A leucine with a proline and an aspartate close beside it marked one end of a largely helical site on DhaR, an HTH-type transcriptional repressor from Pseudomonadota. The binder was a 64-residue minibinder. All structures and outcomes here came from computation, and none was measured in a laboratory.

Target: MPRHNVRQQIIDAGLKVLIEKGFNGSGVQDITAAAGVPKGSFYNHFESKEALGAEIVDVYGRDNPRRALLGDTSLPPLQRLQAHFERLNANFTAADFGRGCLLGNFSAELSGQSDLIRERLASLYLNWSSDLAAVVAEAQGDGSISTKAPALDLASFLLDAYEGALLRARVEKSGRAFDRFMTVAFDQILV

Starting binder: DEKQKKIVEKLLELAKKLAKKTKDPSKKRQLEEMIEILKAYLEQGHSEKKFKRIVIVFLDVVNN

Modelled complex:
Amino acid sequence: MPRHNVRQQIIDAGLKVLIEKGFNGSGVQDITAAAGVPKGSFYNHFESKEALGAEIVDVYGRDNPRRALLGDTSLPPLQRLQAHFERLNANFTAADFGRGCLLGNFSAELSGQSDLIRERLASLYLNWSSDLAAVVAEAQGDGSISTKAPALDLASFLLDAYEGALLRARVEKSGRAFDRFMTVAFDQILV
Amino acid sequence: DEKQKKIVEKLLELAKKLAKKTKDPSKKRQLEEMIEILKAYLEQGHSEKKFKRIVIVFLDVVNN
Repeated sequence: MPRHNVRQQIIDAGLKVLIEKGFNGSGVQDITAAAGVPKGSFYNHFESKEALGAEIVDVYGRDNPRRALLGDTSLPPLQRLQAHFERLNANFTAADFGRGCLLGNFSAELSGQSDLIRERLASLYLNWSSDLAAVVAEAQGDGSISTKAPALDLASFLLDAYEGALLRARVEKSGRAFDRFMTVAFDQILV
Repeated sequence: DEKQKKIVEKLLELAKKLAKKTKDPSKKRQLEEMIEILKAYLEQGHSEKKFKRIVIVFLDVVNN
């Protein structure tokens, strides 16, 4: 029954449109056109673009497939961390630095405009930090990282630094910020 | 599953108790963040892999 998933079609299209054009740069019609649904159907499913944005953060922030390498137990933990960021670097480079990630884009644009979305982004920060922290703790436990700082602090710092590197990579249209992130993170911090 | 949810509920109560007793600002911050991570797990559906990660992080927070 493909028609009973109109709500999900709007969510999936909304993610793509809002990342590509920005939240304030997009209209409801942009989203419904991308979803392939009738122009008037948006408000049957969502009270507002803000409500859609909040749900997009929830849906795509939990158990995100882009973090799959963090759970790949065929790799040692430190290698999982390296592979995770290398995959992200490759994905953004393949997009010619033309798009950011949901977390960074929405954080910069919407944290001052919507308490609802801000609170969901705070949960997304903690969720991603927690996934990274588990792997950092495993690497500390197997001795591949000698640094004794709390795993959650190390992971949160790396996430913050990576979001900053992504912002700079978009400005520079270059992977230099990613290269610097990898070098400092893996040669100087996670030692 | 329902057993994992019960375990996380117990971890949440322990984290709250420890956060109240802890005087060290760095440890208190870590416990408060752990509380939010545990609450988010209970509010949302999550995989078995996510449960294992949360336990790893919890143990790191209480043992460091």

The binder's second and third helices faced a target surface running from S123 to D153, with the target's R62 at one edge. Each round mutated the template, the best design so far, and was compared with it.

## Round 1: positions 37 and 47

I37->M/S47->Y made the design far less likely to bind, by the model. Binder I37 had rested against the target's L126, S130 and L152, while S47 sat in a loop without a steady contact. Flexible methionine may have fitted less well than branched isoleucine, but no reliable complex emerged to show which mutation mattered.

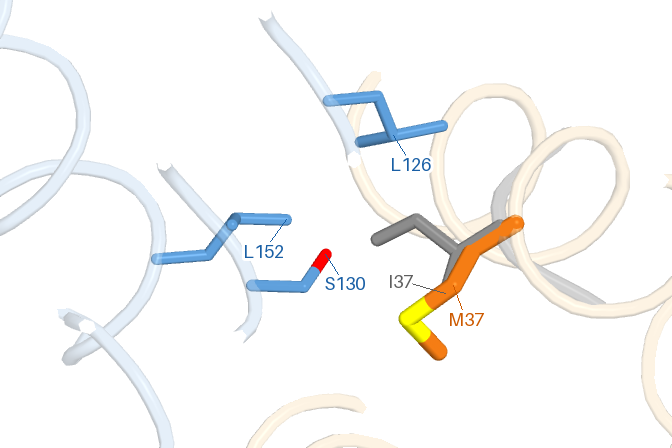
I37->M beside target L126, S130 and L152, with the old side chain gray, the new one orange and target residues blue. Here and below, any dashes link polar atoms that lie close in one sampled model; the text follows the consensus of the predictions, so the two can differ.

## Round 2: positions 33 and 64

E33->G/N64->I was strongly disfavored by the calculation. Glycine removed a like charge near target D153, but it also tends to destabilize helices. At the binder's tail, N64 had touched target P150. The variant could not be placed with confidence, leaving the cause open.

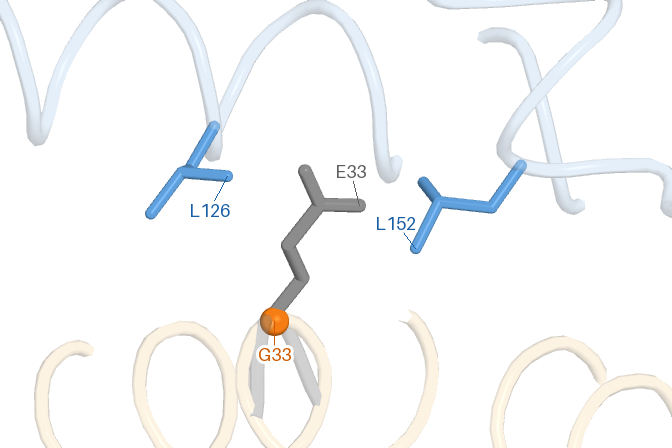
E33->G, laid onto the earlier pose, near target L126 and L152.

## Round 3: positions 45, 46 and 50

G45->Y/H46->Y/K50->R left predicted affinity about the same. In the binder's loop, G45 had only grazed target R62, whereas Y45 lay against G61, R62, S123 and N127. Y46 made no steady contact. R50 preserved lysine's salt bridge to target D131 and added a hydrogen bond to S130. The broader interface brought no clear gain, and the template stayed.

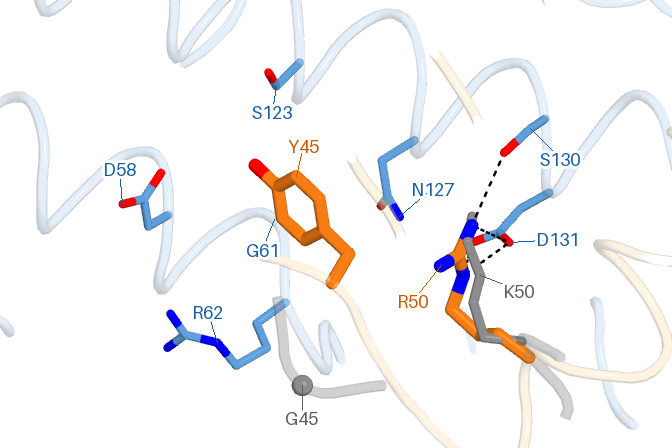
G45->Y and K50->R near target R62, N127 and D131, with the old binder laid onto the new pose.

## Round 4: positions 53, 60 and 64

R53->E/D60->A/N64->L was predicted to weaken binding. Glutamate replaced the binder's R53, a salt-bridge partner of target D131, with a potentially repelling charge. Alanine could not reproduce D60's side-chain hydrogen bonding to the target's A151 backbone, and leucine changed the contact with P150. With no dependable pose, these explanations remained inferences.

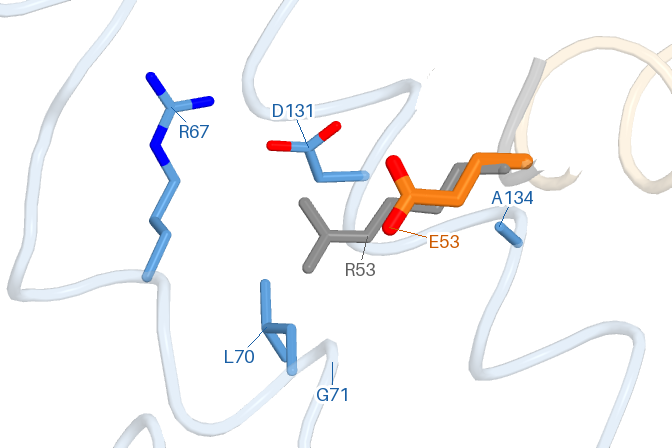
R53->E near target D131 and A134.

## Round 5: positions 30, 45 and 60

Q30->D/G45->K/D60->S gave a much poorer predicted binder, without a trustworthy pose. Binder Q30 had leaned on target P150, and aspartate is shorter and charged. K45 put a positive charge near target R62, while serine may have been too short to reach the A151 backbone.

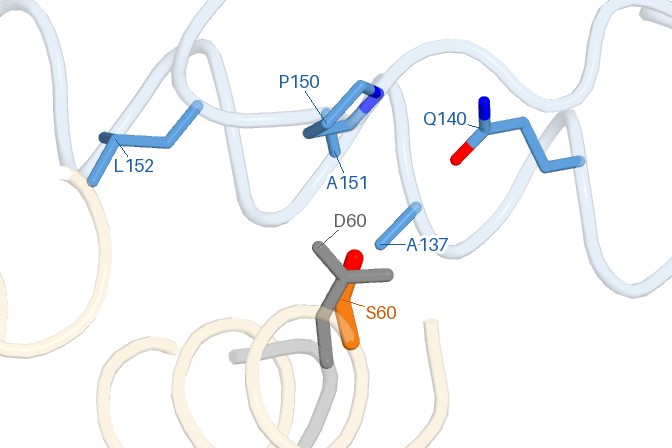
D60->S near target A137, P150 and A151.

## Round 6: positions 40 and 60

With A40->L/D60->H, predicted affinity was higher. Binder A40 had made no steady contact, but leucine reached the target's S123 and L126. H60 retained the contact with A137 and the hydrogen bond to the A151 backbone, and also lay against A151. Binder Q44 and K50 gained hydrogen bonds to N127 and S130, respectively, and V57 took up a contact with L152 as I37 lost one. Added packing probably helped, though neither mutation was tested alone. This became the template.

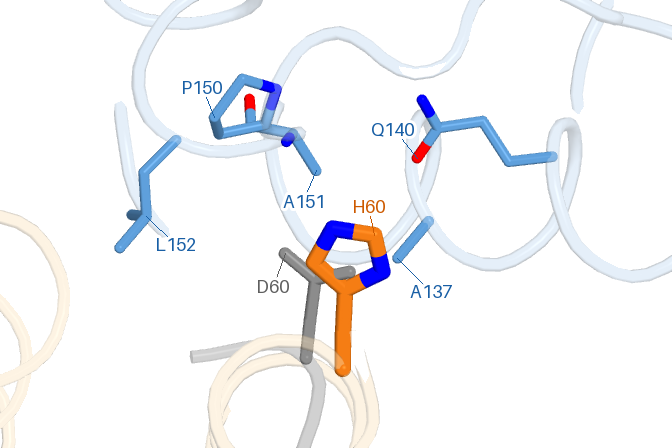
D60->H near target A137, A151 and L152.

## Round 7: positions 29 and 37

R29->K/I37->N was predicted to weaken binding sharply, and the model settled on no convincing complex. Lysine kept the charge that binder R29 had offered target D153, but with less reach. Asparagine placed a polar amide where isoleucine had covered target L126, plausibly a poor match for that nonpolar side chain.

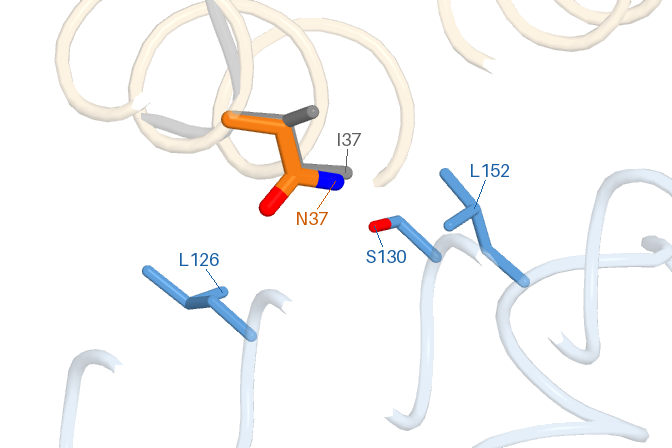
I37->N, laid onto the earlier pose, near target L126, S130 and L152.

## Round 8: positions 1, 4 and 14

The calculation favored D1->S/Q4->I/L14->I, and all three mutations were carried forward. They lay at the binder's N-terminus and in its first helix, and none touched the target steadily before or after. The contacts did not explain the gain, which may have come from the binder's own fold.

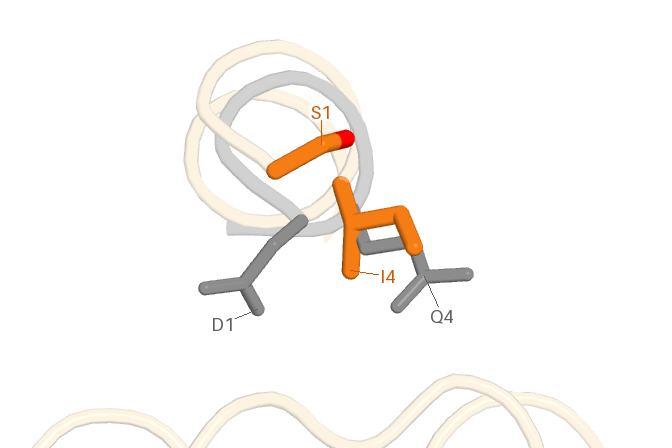
D1->S and Q4->I, with no target residue close enough to draw.

## Round 9: positions 49 and 53

K49->E/R53->A produced a better predicted binder and a new template. Position 49, in the third helix, stayed clear of the target. Alanine gave up R53's salt bridge to target D131 and only brushed D131 and A134, while binder E33 gained a contact with L152. That salt bridge was evidently dispensable here, perhaps because K50 still paired with D131.

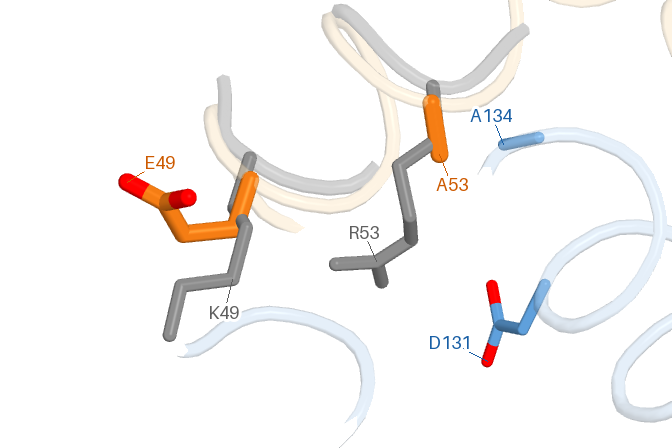
R53->A and K49->E, with target D131 and A134.

## Round 10: positions 29, 37 and 57

R29->W/I37->L/V57->F was far less likely to bind, by the model, and yielded no reliable pose. Tryptophan could not form the salt bridge to target D153, and leucine altered the shape presented to L126. Phenylalanine may have crowded the target's A133, A134 and L152, where valine had fitted.

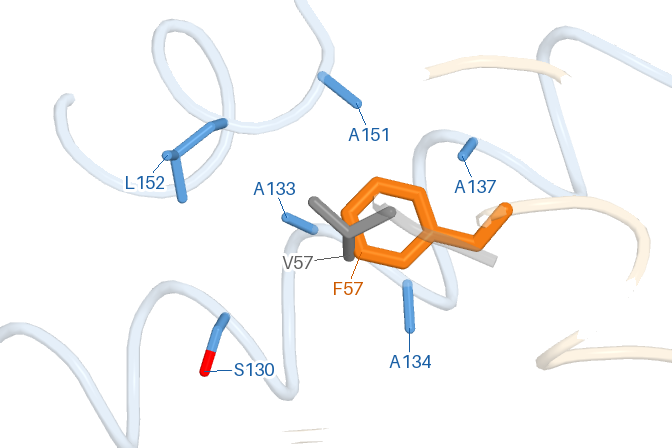
V57->F near target A133, A134 and L152.

## Round 11: positions 30 and 60

For Q30->L/H60->Y, predicted affinity was much lower. Binder L30 touched target L152 as well as P150. Y60 spread onto Q140 and P150, exchanging histidine's hydrogen bond to the A151 backbone for bonds to Q140 and the A149 backbone. Binder E33 lost L152, and H46 lost a contact it had acquired with target R62. The new contacts may have displaced better ones.

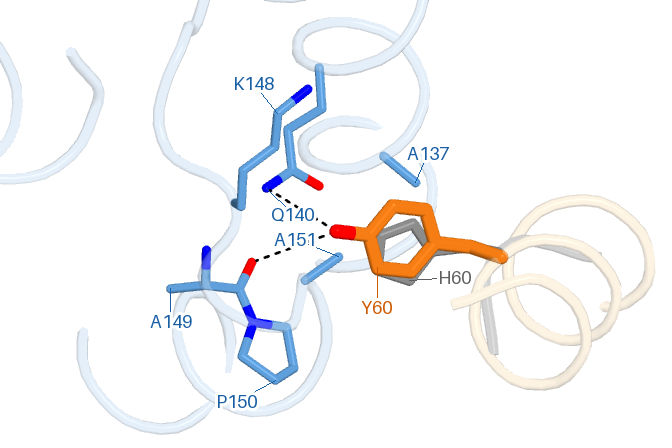
H60->Y near target Q140, A149, P150 and A151.

## Round 12: positions 46 and 56

The calculation strongly disfavored H46->Y/I56->H. Binder I56 had sat against target A134 and E138, which the more polar histidine scarcely reached. Y46 met target N127 instead of R62, and the Q44 hydrogen bond to N127 and E33 contact with L152 disappeared. Since Y46 had been tolerated in round 3, albeit in a different setting, H56 was the likelier cause.

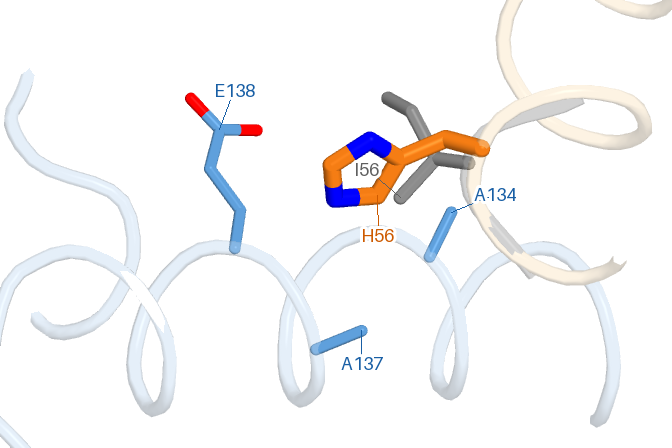
I56->H near target A134, A137 and E138.

## Round 13: positions 50 and 53

K50->Y/A53->V was predicted to weaken binding greatly. Binder K50 had bonded to the target's N127 backbone, S130 and D131. Tyrosine kept the backbone bond but merely rested on D131, leaving that charge without a binder salt bridge. V53 pressed on A134, I37 shifted from S130 to L152, and E33 lost L152. The missing positive charge was a plausible cause.

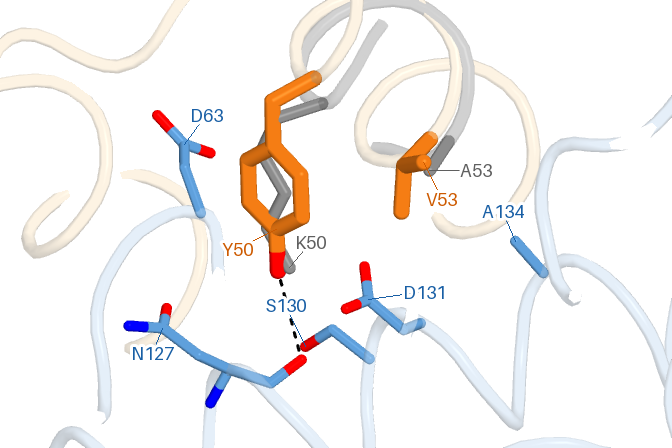
K50->Y and A53->V near target N127, S130, D131 and A134.

## Round 14: positions 29, 50 and 57

A much poorer predicted binder came from R29->A/K50->Y/V57->Q. The binder lost the charges that paired with target D153 and D131, and polar glutamine replaced valine beside A133, A134 and L152. No confident placement was found, so these effects could not be separated.

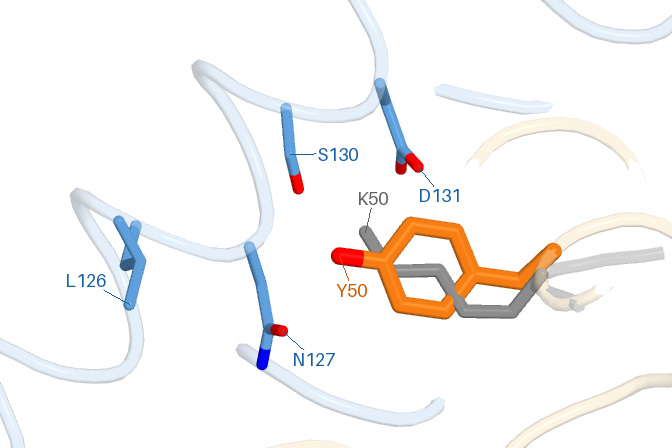
K50->Y, laid onto the earlier pose, near target N127, S130 and D131.

## Round 15: positions 50 and 57

K50->P/V57->I lowered predicted affinity steeply. Proline made none of lysine's bonds to the target and may have distorted the binder's third helix. I57 kept valine's contacts and added target S130, while binder H46 lost target R62. The loss at position 50 seemed the more probable cause.

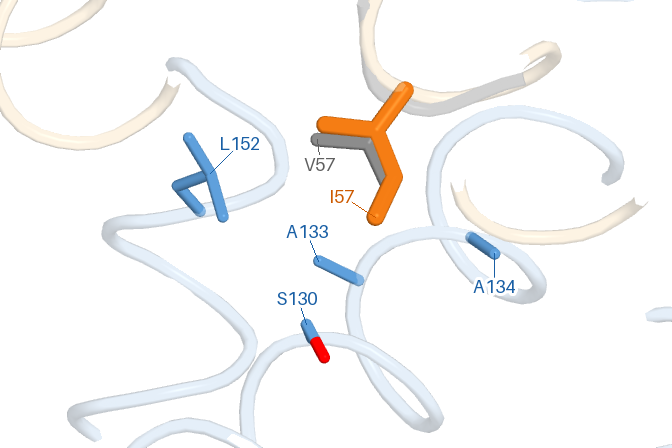
V57->I near target S130, A133, A134 and L152.

## What the predictions favored

The best design came from round 9. It carried D1->S/Q4->I/L14->I/A40->L/K49->E/R53->A/D60->H, had a confidently modelled interface, and was a far better predicted binder than the start.

Final binder: SEKIKKIVEKLLEIAKKLAKKTKDPSKKRQLEEMIEILKLYLEQGHSEEKFKAIVIVFLHVVNN

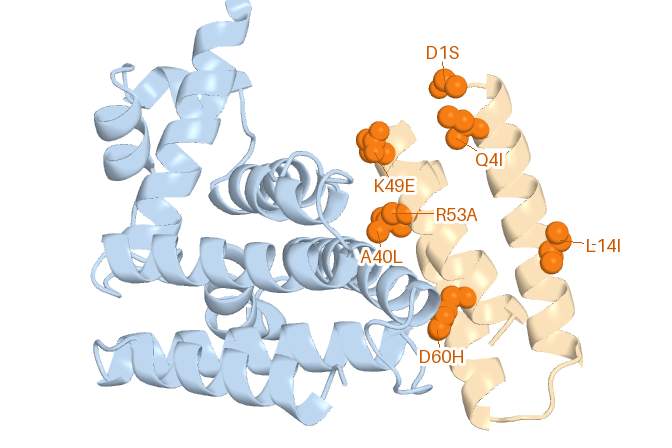
The whole final complex, with the target pale blue, the binder pale orange and side chains that differ from the start as orange spheres.

The predictions favored a nonpolar core, with binder I37 and L40 over target L126, and I56 and V57 along the helix bearing A134. Around it they favored positive charges at binder positions 29 and 50, facing target D153 and D131. Arginine served at 29, and lysine or arginine at 50. Histidine at 60 combined packing with a hydrogen bond to the target's A151 backbone, and alanine sufficed at 53.

Designs were disfavored when they removed the positive charge at 29 or 50, put polar residues at 37, 56 or 57, or placed a large aromatic at 57 or 60. Every design that changed R29, I37 or V57 fared much worse, even with conservative replacements. Mutations always came in groups, however, so these preferences remained inferences.